# Side-chain swaps in a nanobody against a LytTR family regulator

The target was a LytTR family transcriptional regulator from Paenibacillus piri.

Target sequence: MIILKLRVYNIPTISVSTNELVSINLNDIERFEKEGRYTIASIGDDRFKFHFFDLETIESLFLDEGLWLTDRSNVVNLHKVVQYDKKYGNLYFADSTRPASVAKINFKLVEQELTKIGLAKVI

Starting nanobody, numbered sequentially along its chain: EVQLVESGGGLVQPGGSLRLSCAASGFPFIFFSMSWVRQAPGKGLEWVSYITAGGSIINYADSVKGRFTISRDNSKNTLYLQMNSLRAEDTASYYCARTVYGRRNYDVWGQGTLVTVSS

The two are predicted to dock like this:
């Protein structure tokens, strides 16, 4: 089995709040979302512009490291999820109060993967 | 068993330095943000510092900025707090804590290590 470690990947971004170039660790990113022409990486409430790849490309590069396109709106780092409400398709993070959505077609696959990872409480 | 164990506390003179360590076990430390929280004798809990799992974001309480440095070594499952220019008001039990649901909500705590700053 090939084990890729998200903690060794740093990506160049631009901080939304400061407009400065910031190198961030992929393992800190909770999710990627599309906003206009930009992809936005989030670490808690901090937001960083990243426009080299779209959401589908990010998933294809990092699927085996737990970055999943859980619906059309976001790629989620499943290792950052602390709670999954499987009835409504909401993923909750340690560093952010805003949940991420899961499309209904993905509810069971996401539950199975989070159970395999073993970090999140599934309710 | 999920466990956090602090060490490195002690008696130090004003202006002195201490380095606290927090050894984590029983969970995949590399995926969790961590905080230091302190409690002065007879007072409530005061958040001190925060670091994300990969170290991308570090924050400090205003009372310690410029004097304290949080760090982590994910290969050793250890969180650190370097405390410099210590003052009497830094006297407290210092706890490491695992973050959930935002930066100041904690689900796992250590037992604490006492720091006493006295002449």
């Amino acid at each position: 089995m090939i084990i890729l470690k998200l903690r060794v990947y740093n990506i160049p971004t631009i901080s939304v709040s400061t407009n400065e170039l910031v190198s961030i660790n992929l393992n800190d990113i909770e999710r990627f979302e599309k906003e206009g022409r930009y992809t936005i990486a989030s670490i808690g409430d901090d937001r960083f512009k990243f426009h080299f790849f779209d959401l589908e490309t990010i998933e294809s590069l990092f699927l085996d490291e737990g970055l999943w396109l859980t619906d059309r709106s976001n790629v989620v780092n499943l290792h950052k999820v602390v709670q999954y409400d499987k009835k409504y398709g909401n993923l909750y993070f340690a560093d952010s109060t805003r949940p991420a959505s899961v499309a209904k077609i993905n509810f069971k696959l996401v539950e199975q993967e989070l159970t395999k990872i073993g970090l999140a409480k599934v309710i | 068993e999920v466990q956090l164990v602090e060490s490195g506390g002690g008696l130090v003179q004003p202006g002195g330095s201490l380095r606290l360590s927090c050894a984590a076990s029983g969970f995949p430390f590399i995926f969790f943000s961590m905080s230091w929280v302190r409690q002065a004798p007879g007072k409530g809990l005061e958040w001190v510092s925060y670091i994300t799992a990969g170290g991308s974001i570090i924050n400090y309480a205003d009372s310690v900025k410029g004097r304290f440095t949080i760090s982590r070594d994910n290969s050793k499952n250890t969180l650190y707090l370097q405390m410099n220019s210590l003052r009497a008001e830094d006297t407290a039990s210092y706890y490491c804590a695992r973050t959930v649901y935002g930066r100041r909500n904690y689900d796992v705590w250590g037992q604490g290590t006492l720091v006493t700053v006295s002449s």

Every judgment of binding here, like every structure, came from a computed prediction rather than a measurement.

## 1. P28W and S56I

The P28W/S56I candidate was predicted to be far less able to bind than the starting nanobody, which remained the template for further swaps. In that template, P28 in CDR1 rested against target L119, while S56 in CDR2 hydrogen-bonded to target D28 and the N25 backbone. Isoleucine lacks serine's hydroxyl, and tryptophan needs much more room than proline. Either swap may have mattered, but the candidate could not be placed reliably on the target.

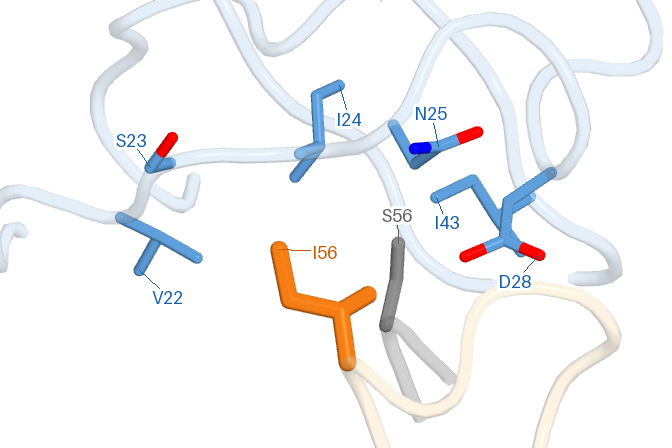
S56I beside target I24, N25 and D28, with the old side chain gray, the new one orange and target residues blue. In every panel, a dashed line is a polar contact in that particular model; the text goes by what most predictions agree on, which may be fewer bonds.

## 2. S33K and T52H

Given S33K and T52H, binding was expected to be greatly diminished. The template's S33 in CDR1 and T52 in CDR2 hydrogen-bonded to target D95 and D28, respectively. No dependable complex emerged for the candidate. Although lysine complements aspartate in charge, short hydroxyl groups may have suited the spacing better.

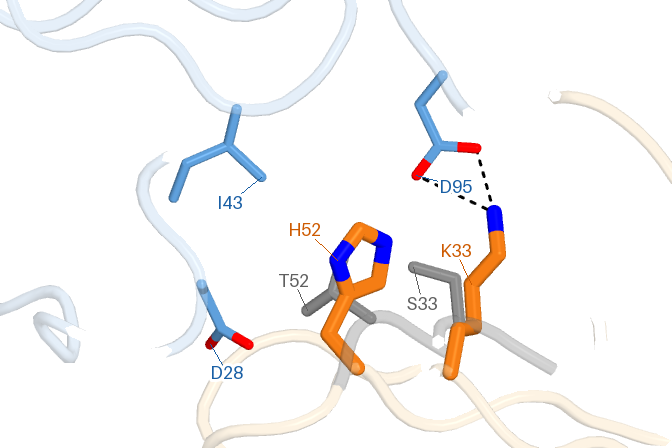
T52H and S33K with target D28, I43 and D95.

## 3. V100I and Y101F

Once V100I and Y101F were made in CDR3, the predicted interaction was strengthened. Binder V100 had only grazed target A94, whereas the longer isoleucine packed against target V82. Binder F101 gave up tyrosine's hydrogen bond to target Q83, kept its other contacts and added packing against target Y92. Binder R103 also gained a hydrogen bond to the target's I43 backbone. Fuller nonpolar contact plausibly helped outweigh the lost hydroxyl, and this candidate became the template.

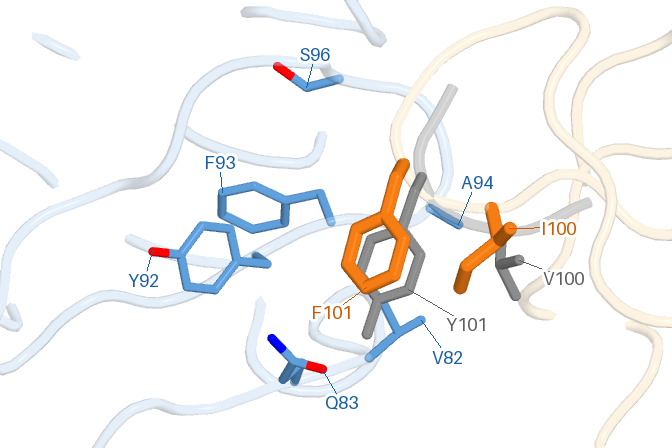
Y101F and V100I near target V82, Q83, Y92 and A94.

## 4. S33E and G54R

In silico, the S33E/G54R candidate's affinity declined sharply relative to the template, and its position on the target was uncertain. Glutamate put an acid where binder S33 had bonded to target D95, inviting repulsion. Binder G54 had bonded to target D28 through its backbone, and arginine may have disturbed that stretch of CDR2.

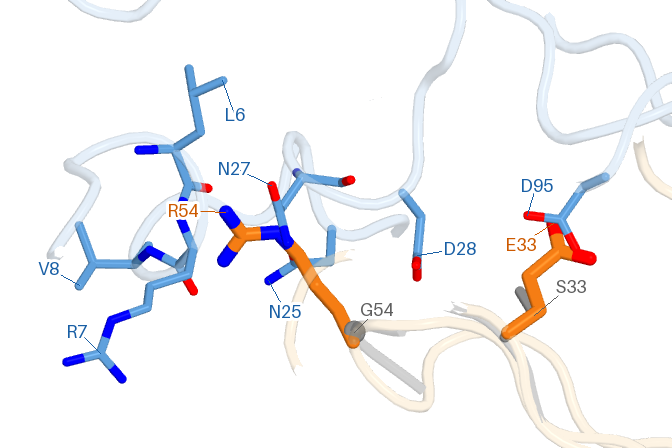
G54R and S33E laid onto the template's pose, near target N27, D28 and D95.

## 5. Y50H and G102A

The Y50H and G102A swaps were predicted to leave the nanobody much less able to bind. Its Y50 in CDR2 had hydrogen-bonded to target D95, and its G102 in CDR3 had paired backbone to backbone with target A94. Histidine may have fallen short of the aspartate, or alanine's methyl may have crowded the pairing; there was no trustworthy structure to decide between them.

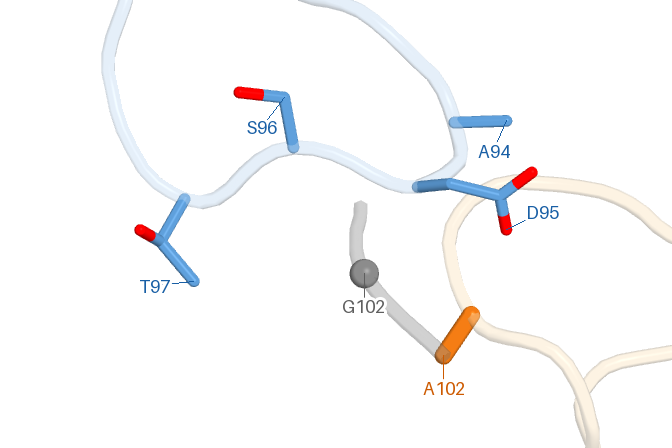
G102A beside target A94, D95, S96 and T97.

## 6. F32W and T52Y

Given F32W and T52Y, the model expected diminished binding. In CDR1, W32 packed against target V82 and A94, where phenylalanine had made only glancing contact. Binder Y52 bonded to the backbone of target D28 and lay against target D28, I43, K80 and D95. However, binder I30 lost its backbone bond to target N27, and binder F31 lost its packing against target N27 and H79. The larger rings apparently gained their contacts at the expense of CDR1's fit.

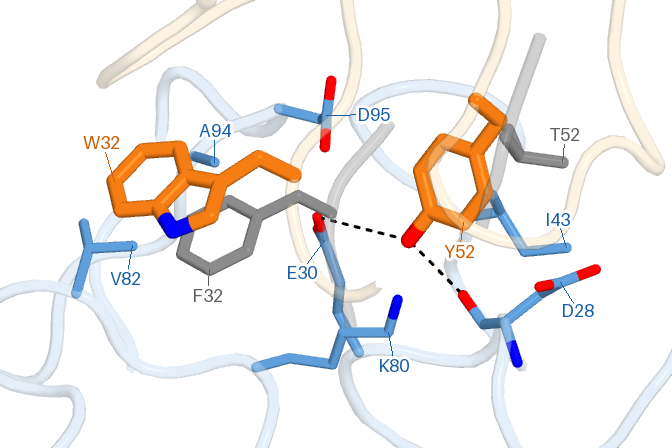
T52Y and F32W among target D28, K80, V82, A94 and D95.

## 7. F101G and R103P

With F101G and R103P in CDR3, the modelled interaction was undermined. Glycine kept the backbone bond to target A94, but the ring's packing vanished, as did that of binder I100 against target V82. Binder R103 had bonded to the target's I43 backbone and formed a salt bridge with target D46; proline made no lasting contact. Backbone pairing seemingly could not make up for these side chains.

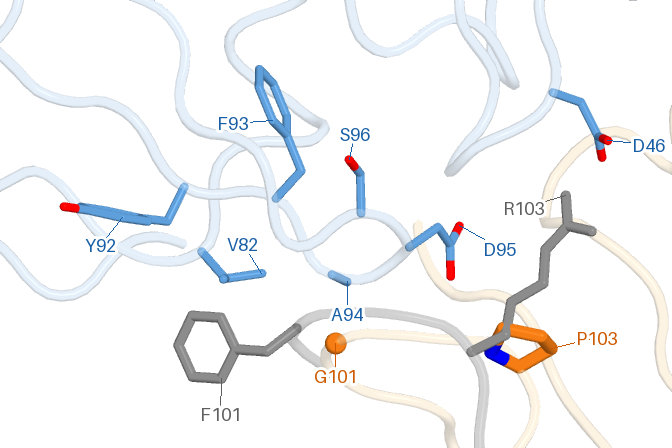
F101G and R103P with target D46, V82, Y92 and A94.

## 8. I100L and G102S

The computed affinity of the I100L/G102S candidate fell far below the template's, and no credible binding arrangement was found. Leucine branches differently from the isoleucine that had fitted target V82, while serine added a side chain where the binder's backbone met target A94. Alongside candidate 5, this suggested a need for glycine at binder position 102, though neither candidate tested that alone.

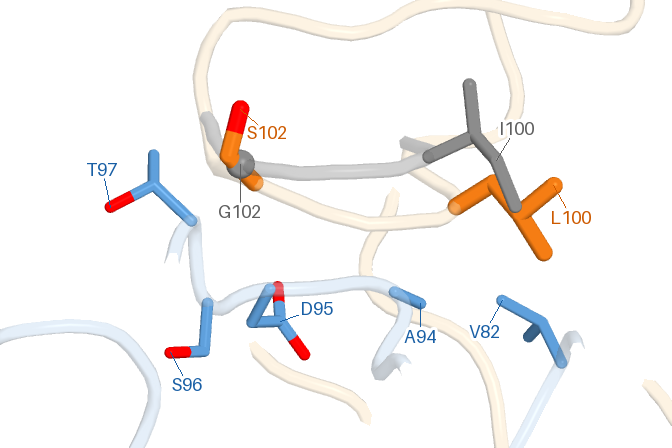
G102S and I100L laid onto the template's pose, near target V82, A94 and D95.

## 9. F31R and G55E

The F31R/G55E candidate was predicted to be better able to bind, and became the template. In CDR1, F31 had packed against target L4, N27, H79 and L119. Arginine retained the H79 packing and a backbone bond to target K80, while adding hydrogen bonds to target N27 and H79. Its long stem and polar tip plausibly suited this partly polar patch. In CDR2, E55 simply preserved glycine's backbone bond to target D28, leaving its contribution unclear.

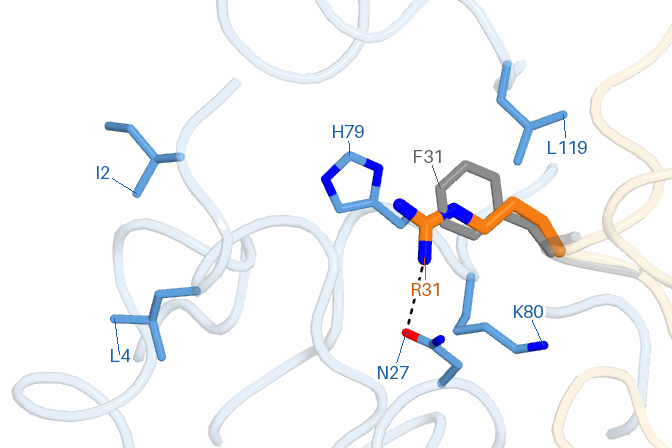
F31R among target L4, N27, H79, K80 and L119.

## 10. T52V and R103N

Given T52V and R103N, much weaker binding was expected. Valine resembles threonine in shape but lacks the hydroxyl with which binder T52 engaged target D28. Asparagine, short and neutral, cannot reproduce binder R103's salt bridge to target D46. The complex was too uncertain to show which loss mattered more.

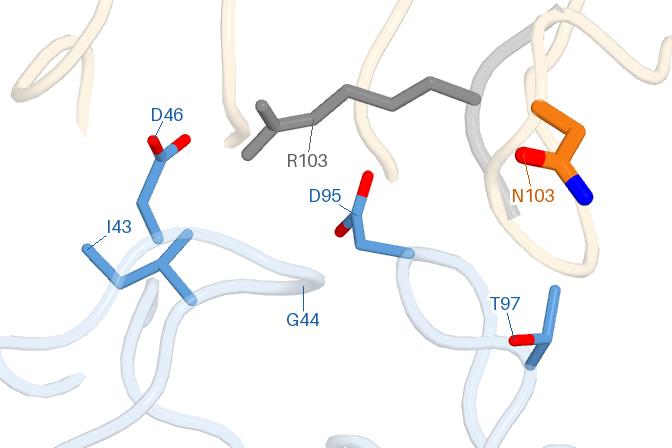
R103N laid onto the template's pose, near target I43, D46 and D95.

## 11. A53S and T99P

Once A53S and T99P were made, the computed interaction was strengthened, and both entered the template. In CDR2, S53 kept alanine's backbone bond to target D28 and added one from its hydroxyl. In CDR3, P99 only brushed target A94 and D95, as threonine had, while elsewhere binder R31 lost its bond to target N27. The gain may have come from the extra donor, from proline stiffening the loop, or from both.

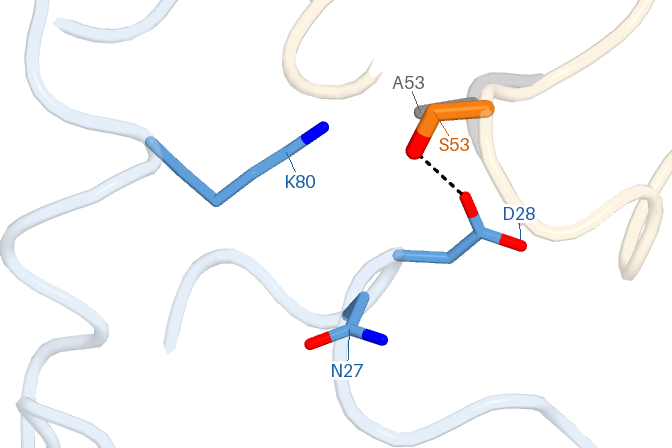
A53S beside target N27, D28 and K80.

## 12. R31Q and S56N

In silico, the R31Q/S56N candidate's affinity declined steeply. Binder Q31 touched target L4 and bonded to target N27 and the H79 backbone, but lost arginine's packing against target H79 and L119. Binder I30 also reached target L4. Binder N56 kept serine's contacts except the side-chain bond to target D28. Losing that bond or the arginine may have been costly, although the contacts did not fully explain so large a decline.

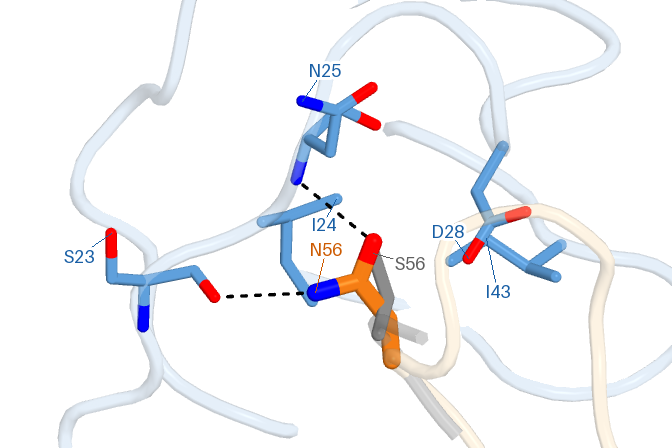
S56N near target I24, N25 and D28.

## 13. I100T and F101N

The I100T and F101N swaps were predicted to leave the nanobody less able to bind. Threonine lost isoleucine's hold on target V82 and merely skimmed target A94. Asparagine kept the backbone bond to A94 but lost that to target F93, along with the ring's packing. As in candidate 7, this surface appeared to prefer substantial nonpolar side chains.

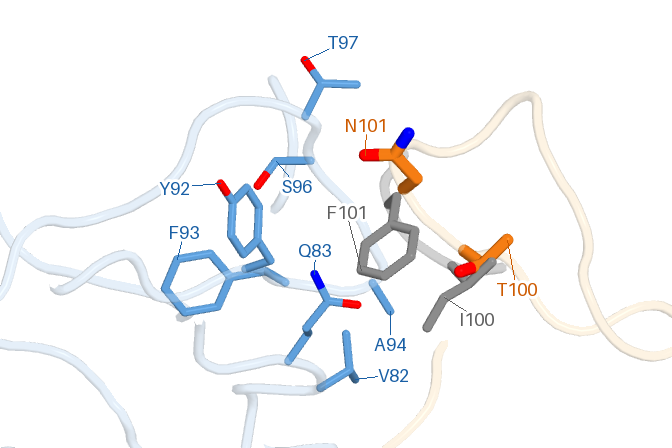
F101N and I100T with target V82, Q83, Y92, F93 and A94.

## 14. S33N and T52H

Given S33N and T52H, the model expected severely diminished binding and offered no convincing complex. The binder hydroxyls that had served target D95 and D28 were again removed. Using neutral asparagine instead of candidate 2's lysine brought no rescue, but the shared histidine prevented a separate verdict on position 33.

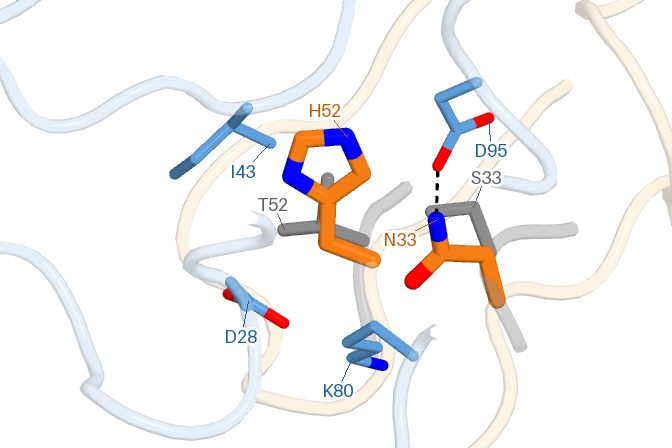
T52H and S33N near target D28, K80 and D95.

## 15. G54P and F101Y

With G54P and F101Y in place, the predicted interaction was greatly undermined. Binder Y101 restored the hydrogen bond to target Q83 and kept phenylalanine's contacts. Binder P54 packed against target N25, N27 and D28 but, having no amide hydrogen, lost glycine's backbone bond to D28. The binder's S53 hydroxyl and E55 backbone also released D28, pointing to a disrupted CDR2 as the likelier cause.

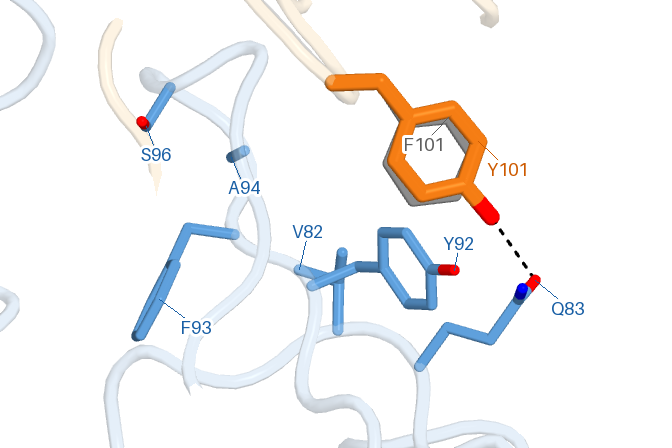
F101Y beside target V82, Q83 and Y92.

## What the target wants from a binder

Candidate 11 was the best design overall, with far better predicted binding than the start. It carried F31R, A53S, G55E, T99P, V100I and Y101F.

Final sequence: EVQLVESGGGLVQPGGSLRLSCAASGFPFIRFSMSWVRQAPGKGLEWVSYITSGESIINYADSVKGRFTISRDNSKNTLYLQMNSLRAEDTASYYCARPIFGRRNYDVWGQGTLVTVSS

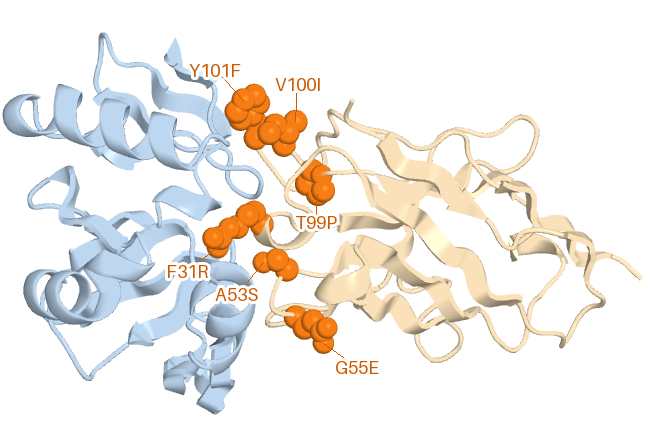
The whole final complex, with the target pale blue, the binder pale orange and side chains that differ from the start as orange spheres.

The predictions favored hydrogen-bond donors around the target's aspartates. Target D28 was held by the small hydroxyl side chains of binder T52, S53 and S56 and by the backbone of binder residues 53 to 56. Target D95 took the hydroxyls of binder S33 and Y50, while target D46 paired with the positive charge of binder R103.

They also favored nonpolar bulk in CDR3, with I100 against target V82 and F101 against target V82, Q83 and Y92, while the backbone of binder F101 and G102 paired with target A94. Beside target H79, the preferred design offered an arginine at position 31 that could both pack and donate hydrogen bonds.

The predictions disfavored candidates that replaced those hydroxyls, substituted binder G54 or G102, removed binder R103, or stripped the nonpolar side chains from CDR3. Because swaps always came in pairs, these preferences remained inferences for any single position. Added contacts did not ensure better predicted binding when existing hydrogen bonds and packing were lost in exchange.